# Mutating a minibinder against an FtsX extracellular domain-containing protein

The target is an FtsX extracellular domain-containing protein from Amycolatopsis taiwanensis.

Target sequence: MLVVSLRDDVTTAQRQSVEAKLRTLPGVRAIAFESRDAAYQRLRKELPDWDGRPADVHASYQVALTDGRAADSVRGEVVGMPGVDSVTARPSPSPTR

Starting binder: MSKMIKQFIKQMRKMMKNKPTEAEIERFMNLLMSFLSSVKFKSEEELKNLKPLRKELRKFLKWIKKRKGKPSKKFEKDAKIADKQIKEILKKN

A model of the two together, with the target as the first chain:
Amino acid sequence: MLVVSLRDDVTTAQRQSVEAKLRTLPGVRAIAFESRDAAYQRLRKELPDWDGRPADVHASYQVALTDGRAADSVRGEVVGMPGVDSVTARPSPSPTR
Amino acid sequence: MSKMIKQFIKQMRKMMKNKPTEAEIERFMNLLMSFLSSVKFKSEEELKNLKPLRKELRKFLKWIKKRKGKPSKKFEKDAKIADKQIKEILKKN
Repeated sequence: MLVVSLRDDVTTAQRQSVEAKLRTLPGVRAIAFESRDAAYQRLRKELPDWDGRPADVHASYQVALTDGRAADSVRGEVVGMPGVDSVTARPSPSPTR
Repeated sequence: MSKMIKQFIKQMRKMMKNKPTEAEIERFMNLLMSFLSSVKFKSEEELKNLKPLRKELRKFLKWIKKRKGKPSKKFEKDAKIADKQIKEILKKN
């Protein structure tokens, strides 16, 4: 799974362009937007000793790939786009089936 | 923030000295990778603390490689992903 983290100063137009680009790429199975606040709440539950704030986390697109081999291609297509801070990999959960 | 990074380092050292369960290793790796993929590392102090985190993670990766059994391949993959994430954060800054 790829995490496409957005810059703090991302505009709505930039975010929509990133989303549209992801929808066109081969190897992208699904896209889910995670807001900064949602990421903050998730991280607070996972790491109860973490003393961070909502401003300390990225909003992101969580990108499910059809095949892990697509990761480098998808990253390369979006990592340079305006409004993208970084593209990182997160481990897929164990086989979902 | 720096406290959380130090806790990750301390936990890796603890696991390498003890006999952690596979579930403990998996939970740790999931938490570390969630942290690295979600949190901004822009302050000088945070970036400074990532270097010792990466150094300890590389020791942890070597320790994982010495373990026997099928689950060790998953942990090795996860540790390599985390190492790459830290490398990219440091390179960017």

Every structure and outcome reported here comes from computational prediction rather than measurement.

Round 1. Let's talk about the binder mutations Met4Trp, Ser38Lys and Lys40Leu. Met4 rests against the target's Leu47 and Trp50, Ser38 hydrogen-bonds to its Arg42, and Lys40, in a loop, forms a salt bridge with its Asp8. The combination is predicted to hurt binding, so the starting design remains the running best. Trp4 adds contact with target Asp49, but Leu40 gives up the salt bridge, and Lys38 puts a positive charge near target Arg42 and Arg90. Either electrostatic change could explain the loss.

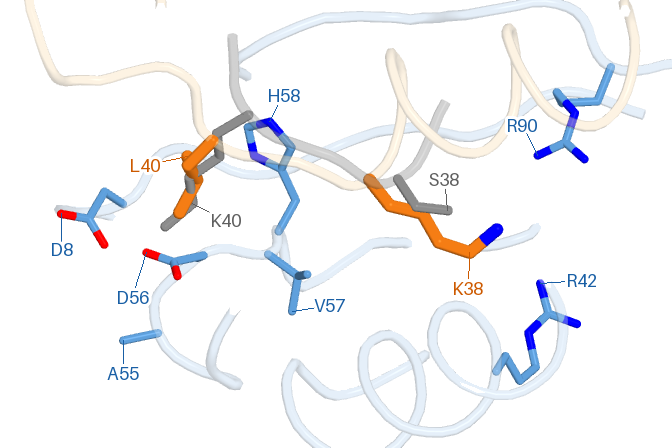
Lys40Leu and Ser38Lys, with old side chains in gray, new ones in orange, and target residues including Asp8, Arg42 and Arg90 in blue. Only one of the repeated predictions is pictured each time, with dashes for its possible hydrogen bonds; only those that persist from model to model count as bonds in the text.

Round 2. Next come Lys40Pro and Ile81Ala. Besides its salt bridge, Lys40 makes a backbone hydrogen bond with target Asp56, while Ile81, in helix 4, touches target Ala89. Against the running best, this pair likely loses on binding by a wide margin. The binder cannot be placed on the target with confidence, so there are no contacts to interpret. Proline lacks both a charge and a backbone NH, which makes it a plausible culprit, though the smaller Ala81 may contribute.

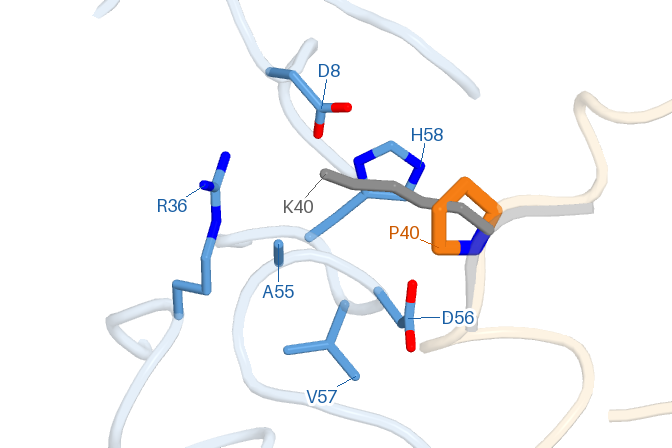
Lys40Pro, with target Asp8, Arg36 and Ala55 through His58.

Round 3. The mutations are Asn30Tyr and Ser38Val in helix 2, plus Gln85Arg. On the target, Asn30 only grazes Pro91, Ser38 contacts Arg42, Leu43 and His58, and Gln85 contacts Thr88 and Ala89. If these were made, binding would probably be improved, and all three are carried forward. Tyr30 hydrogen-bonds to target Glu46 and Arg90 and lies against Pro93. Val38 drops the bond to Arg42 but offers Leu43 a nonpolar neighbor, and Arg85 keeps only the Thr88 contact. The tyrosine's added contacts are an appealing explanation, but no mutation is tested alone.

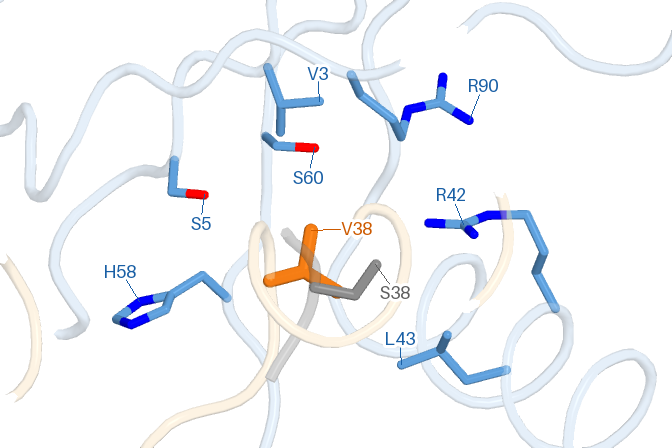
Ser38Val, with target residues including Arg42, Leu43 and His58.

Round 4. Consider Met29Ile and Arg85Asn. Met29 sits at the fringe of target Pro91, and Arg85 leans on target Thr88. With both in place, the binder is predicted to underperform the running best. Ile29 finds no stable partner, while Asn85 keeps Thr88 and bonds to the backbone of target Ala89. Elsewhere, binder Tyr30, Ser37 and Asp78 lose packing with target Arg90, Thr88 and Pro91, respectively, which may outweigh the new bond.

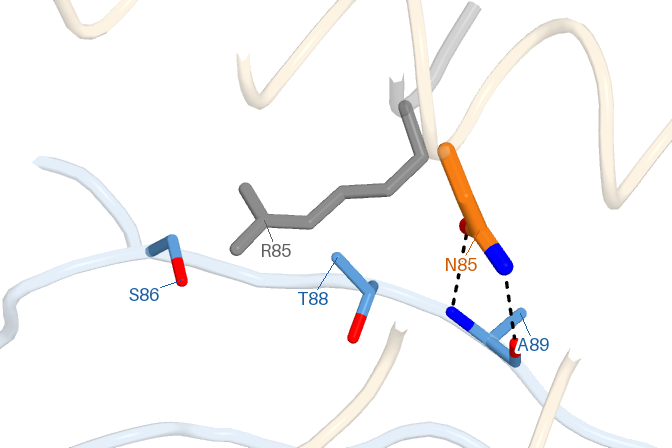
Arg85Asn, with target Ser86, Thr88 and Ala89.

Round 5. Tyr30Trp and Lys40Tyr replace the binder's partner for target Glu46 and Arg90 and its salt bridge to target Asp8. Following these mutations, the binder is expected to bind the target less tightly. Trp30 retains only the contact with Pro93. Tyr40 hydrogen-bonds to target His58 and the Asp8 backbone, but carries no charge. Aromatic bulk seems a poor substitute for the original polar pairings, although the two effects cannot be separated.

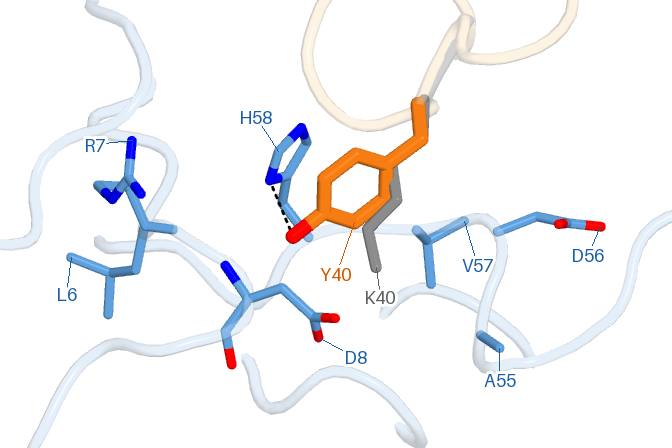
Lys40Tyr, with target residues including Asp8, Asp56, Val57 and His58.

Round 6. Here we have Met1Asn, Ser37Leu and Ile81Met. Met1 bonds through its backbone to target Asp51, Ser37 nestles against target Val3 and Thr88 with a backbone bond to Ser5, and Ile81 touches target Ala89. Following these mutations, the target is predicted to be bound worse than by the running best. Asn1 switches to target Trp50 and Met81 to Pro91. Leu37 contacts Thr88 and Arg90 but loses Val3 and Ser5, suggesting that it may be too large to sit where serine does.

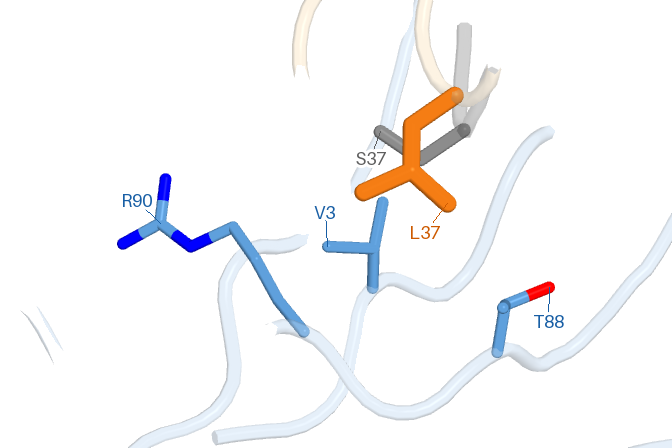
Ser37Leu, with target Val3, Thr88 and Arg90.

Round 7. Let's talk about Met4Gln, Leu31Ala and Arg85Leu. On the target, Met4 contacts Leu47 and Trp50, Leu31 covers Glu46 and Leu47, and Arg85 meets Thr88. The set hurts predicted binding. Gln4 and Leu85 keep their predecessors' partners, whereas Ala31 hardly reaches Leu47. Lost hydrophobic packing at position 31 is a reasonable suspect, though the three peripheral contacts lost in round 4 disappear here too.

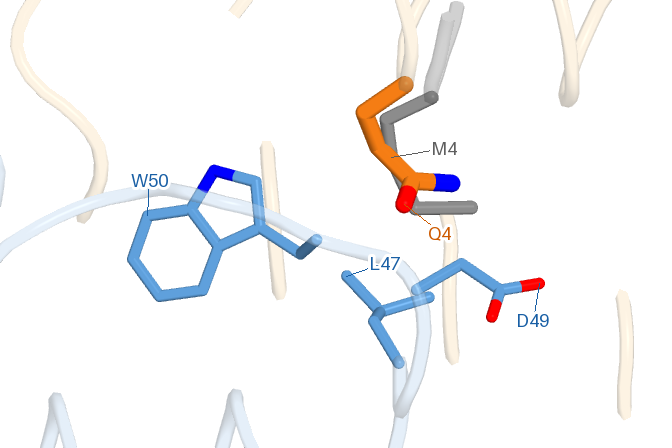
Met4Gln, with target Leu47, Asp49 and Trp50.

Round 8. The mutations are Gln7Lys in helix 1 and Asp78Met in helix 4. Gln7 only brushes target Asp49, and Asp78 lies against target Pro91. Against the running best, the pair likely ties on binding, and neither is kept. Lys7 forms a salt bridge with Asp49, and Met78 keeps the Pro91 contact. A salt bridge at the edge of an interface may add little, because water already accommodates both charges well.

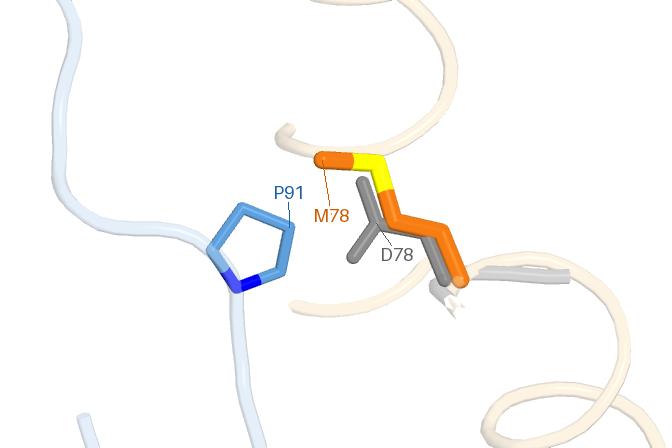
Asp78Met, with target Pro91.

Round 9. Met33Leu and Val38Pro both fall in helix 2. Met33 rests on target Arg90 and Pro91, while Val38 contacts target Leu43 and shares a backbone hydrogen bond with His58. If both were made, binding would probably be severely compromised. Leu33 keeps its partners. Pro38 keeps the His58 bond but loses Leu43, and binder Ser34 and Ser37 lose their bonds to target Arg42, Glu46 and Ser5. Proline may be distorting this end of the helix.

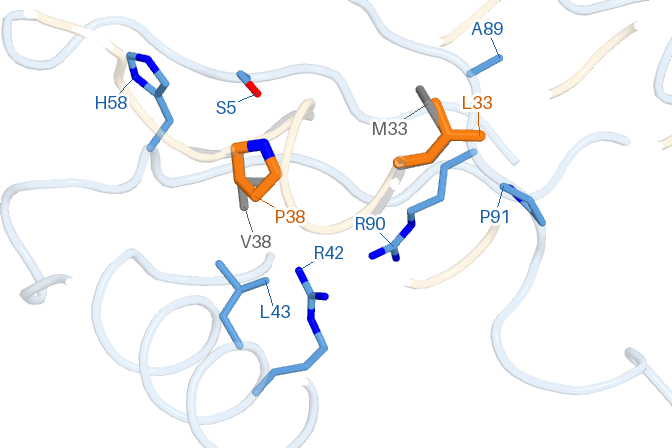
Val38Pro and Met33Leu, with target residues including Leu43, His58, Arg90 and Pro91.

Round 10. Met4Gln and Met33Leu now appear together, replacing the methionines that contact target Leu47 and Trp50, and target Arg90 and Pro91, respectively. With these in place, the binder is predicted to outperform the running best, and both are carried forward. Each keeps its packing, and the amide of Gln4 adds a hydrogen bond to the Trp50 backbone, a possible source of the gain. The result also suggests that the losses in rounds 7 and 9 owe more to the accompanying mutations than to these two.

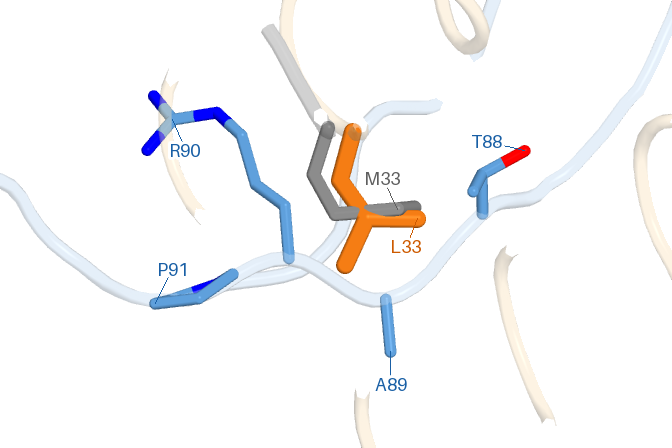
Met33Leu, with target Thr88, Ala89, Arg90 and Pro91.

Round 11. Take Gln7Glu and Lys40Ala. Gln7 is marginally in touch with target Asp49, while Lys40 pairs with target Asp8 and runs along Ala55 through His58. Following these mutations, the binder is expected to bind far less tightly. Glu7 makes no lasting contact, and its charge may be unwelcome near Asp49. Ala40 keeps only the Asp56 backbone bond and packing against His58. As in the earlier replacements of Lys40, losing the long, positive side chain seems costly.

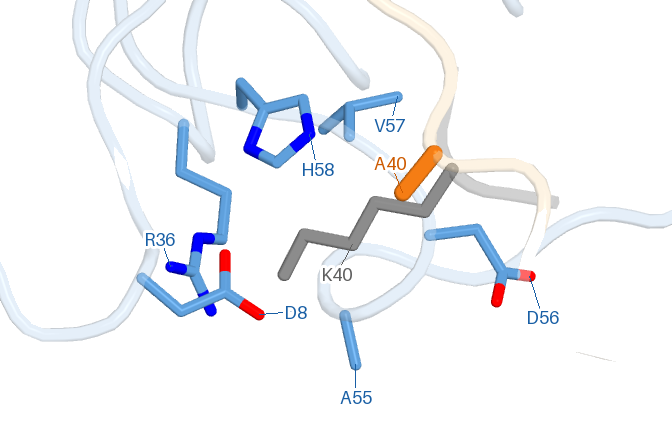
Lys40Ala, with target Asp8, Arg36 and Ala55 through His58.

Round 12. Glu26Asp and Val38Ala each shorten a helix 2 side chain. Glu26 skims target Ser94, and Val38 contacts target Leu43 and His58. Following these mutations, the target is predicted to be bound worse than by the running best. Asp26 stays peripheral and Ala38 keeps both partners, though binder Leu33 loses target Arg90. The contacts offer no clear explanation, but alanine may fill the space beside Leu43 less completely.

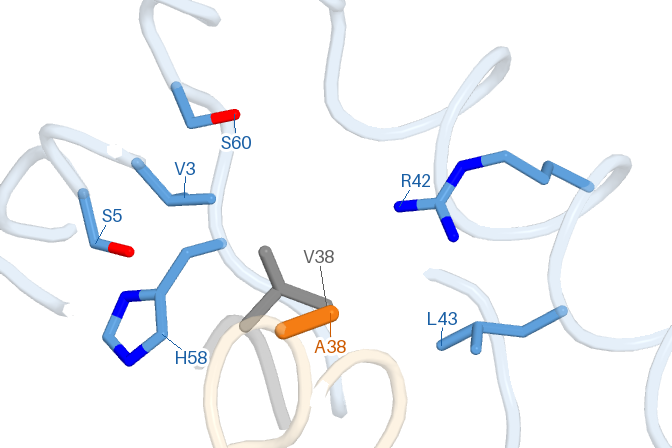
Val38Ala, with target residues including Arg42, Leu43 and His58.

Round 13. Let's talk about Arg85Ser and Lys92Leu in helix 4. Binder Arg85 now only grazes target Asp85, Ser86 and Thr88, while Lys92 makes both a salt bridge and a hydrogen bond with target Asp85. The pair is predicted to hurt binding badly. Ser85 scarcely reaches Thr88, and Leu92 has no steady contact. The lost salt bridge is the likelier cause, although both mutations remove positive charge near the same aspartate.

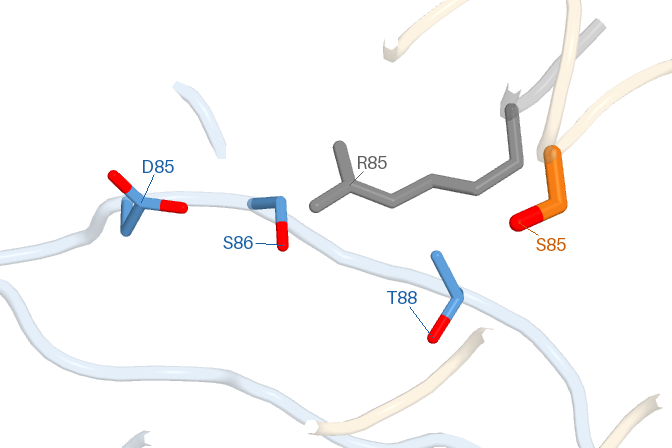
Arg85Ser, with target Asp85, Ser86 and Thr88.

Round 14. The mutations are Tyr30Leu and Val38Ile. Tyr30 hydrogen-bonds to target Glu46 and spans Arg90, Pro91 and Pro93, while Val38 sits against target Leu43. Against the running best, this pair likely loses on binding. Ile38 adds packing with target Val57 and His58, but Leu30 keeps only Pro91. Taken with round 5, this suggests that position 30 benefits from a ring tipped with a hydroxyl. Isoleucine's own effect remains unknown.

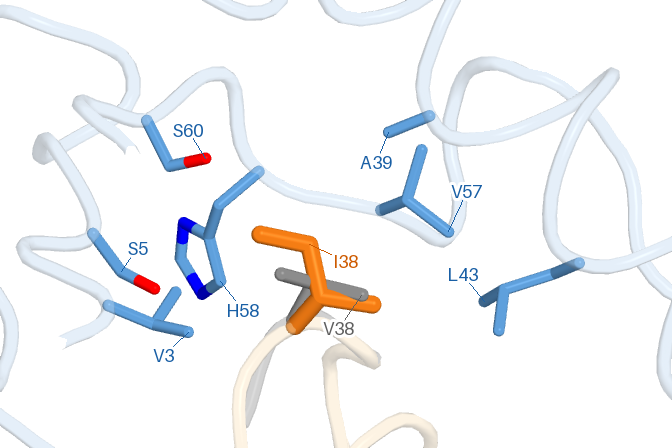
Val38Ile, with target residues including Leu43, Val57 and His58.

Round 15. Consider Gln4Met and Val38Ala. Gln4 contacts target Leu47 and Trp50 and bonds to the Trp50 backbone, and Val38 contacts target Leu43 and His58. If both were made, binding would probably be compromised. Met4 keeps the packing but loses the hydrogen bond, Ala38 again keeps its partners, and binder Phe35 loses Trp50. The missing bond and the smaller side chain at 38 could each contribute.

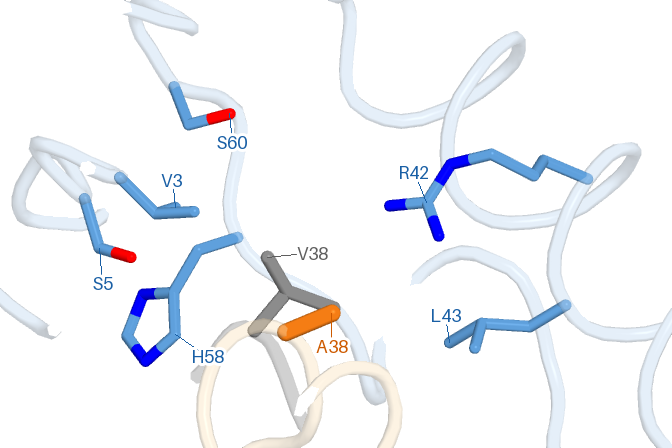
Val38Ala, with target residues including Val3, Ser5, Leu43 and His58.

Round 16. Here we have Gln4Tyr, Met29Ile and Lys92Arg. On the target, Gln4 engages Leu47 and Trp50, Met29 lightly touches Pro91, and Lys92 pairs with Asp85. With these in place, the binder is predicted to underperform the running best. Arg92 preserves the salt bridge, and Ile29 stays marginal. Tyr4 adds target Asp49 but gives up the Trp50 backbone bond, and binder Tyr30 loses target Arg90. Those losses may matter more than the extra aromatic surface.

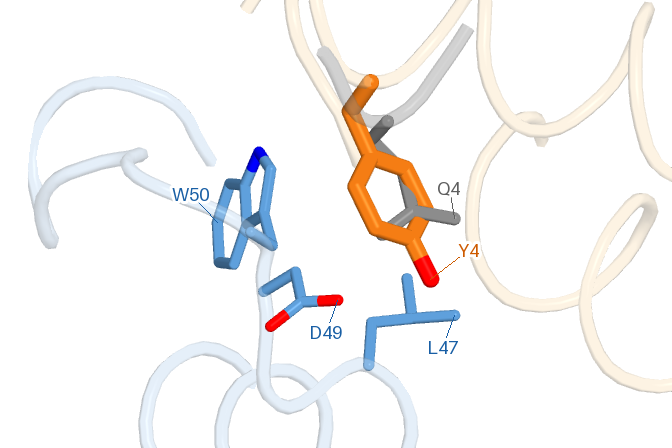
Gln4Tyr, with target Leu47, Asp49 and Trp50.

The overall best is the round 10 design, which carries Met4Gln, Asn30Tyr, Met33Leu, Ser38Val and Gln85Arg. It is predicted to bind far better than the starting design, with a confidently modelled interface.

Final binder: MSKQIKQFIKQMRKMMKNKPTEAEIERFMYLLLSFLSVVKFKSEEELKNLKPLRKELRKFLKWIKKRKGKPSKKFEKDAKIADKRIKEILKKN

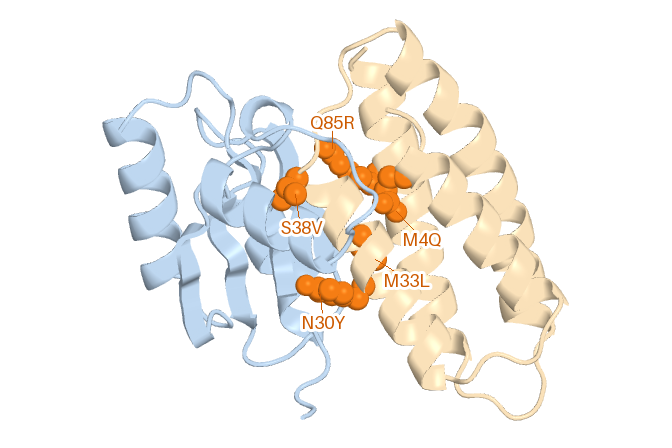
The whole final complex, with the target in pale blue, the binder in pale orange, and side chains that differ from the start as orange spheres.

Because mutations always come in groups, the preference at any one position is an inference. The predictions favor long, positive side chains at binder positions 40 and 92, facing target Asp8 and Asp85. They favor nonpolar cover for the target's Leu43, Leu47 and Trp50, supplied by binder Phe8, Leu31, Phe35 and Val38, with Gln4 adding a bond to the Trp50 backbone. Near target Arg90 and Pro91, they favor Leu33 and a tyrosine at 30 that also hydrogen-bonds to target Glu46. Small serines suit positions 34 and 37, which bond to target Arg42 and Ser5.

The predictions argue against proline at 38 or 40, where the binder's backbone pairs with target His58 and Asp56, and against a positive charge at 38 beside the target's arginines. They also disfavor alanine at 31 or 38, extra bulk at 4 or 37, and above all, trading Lys40 or Lys92 for a neutral side chain.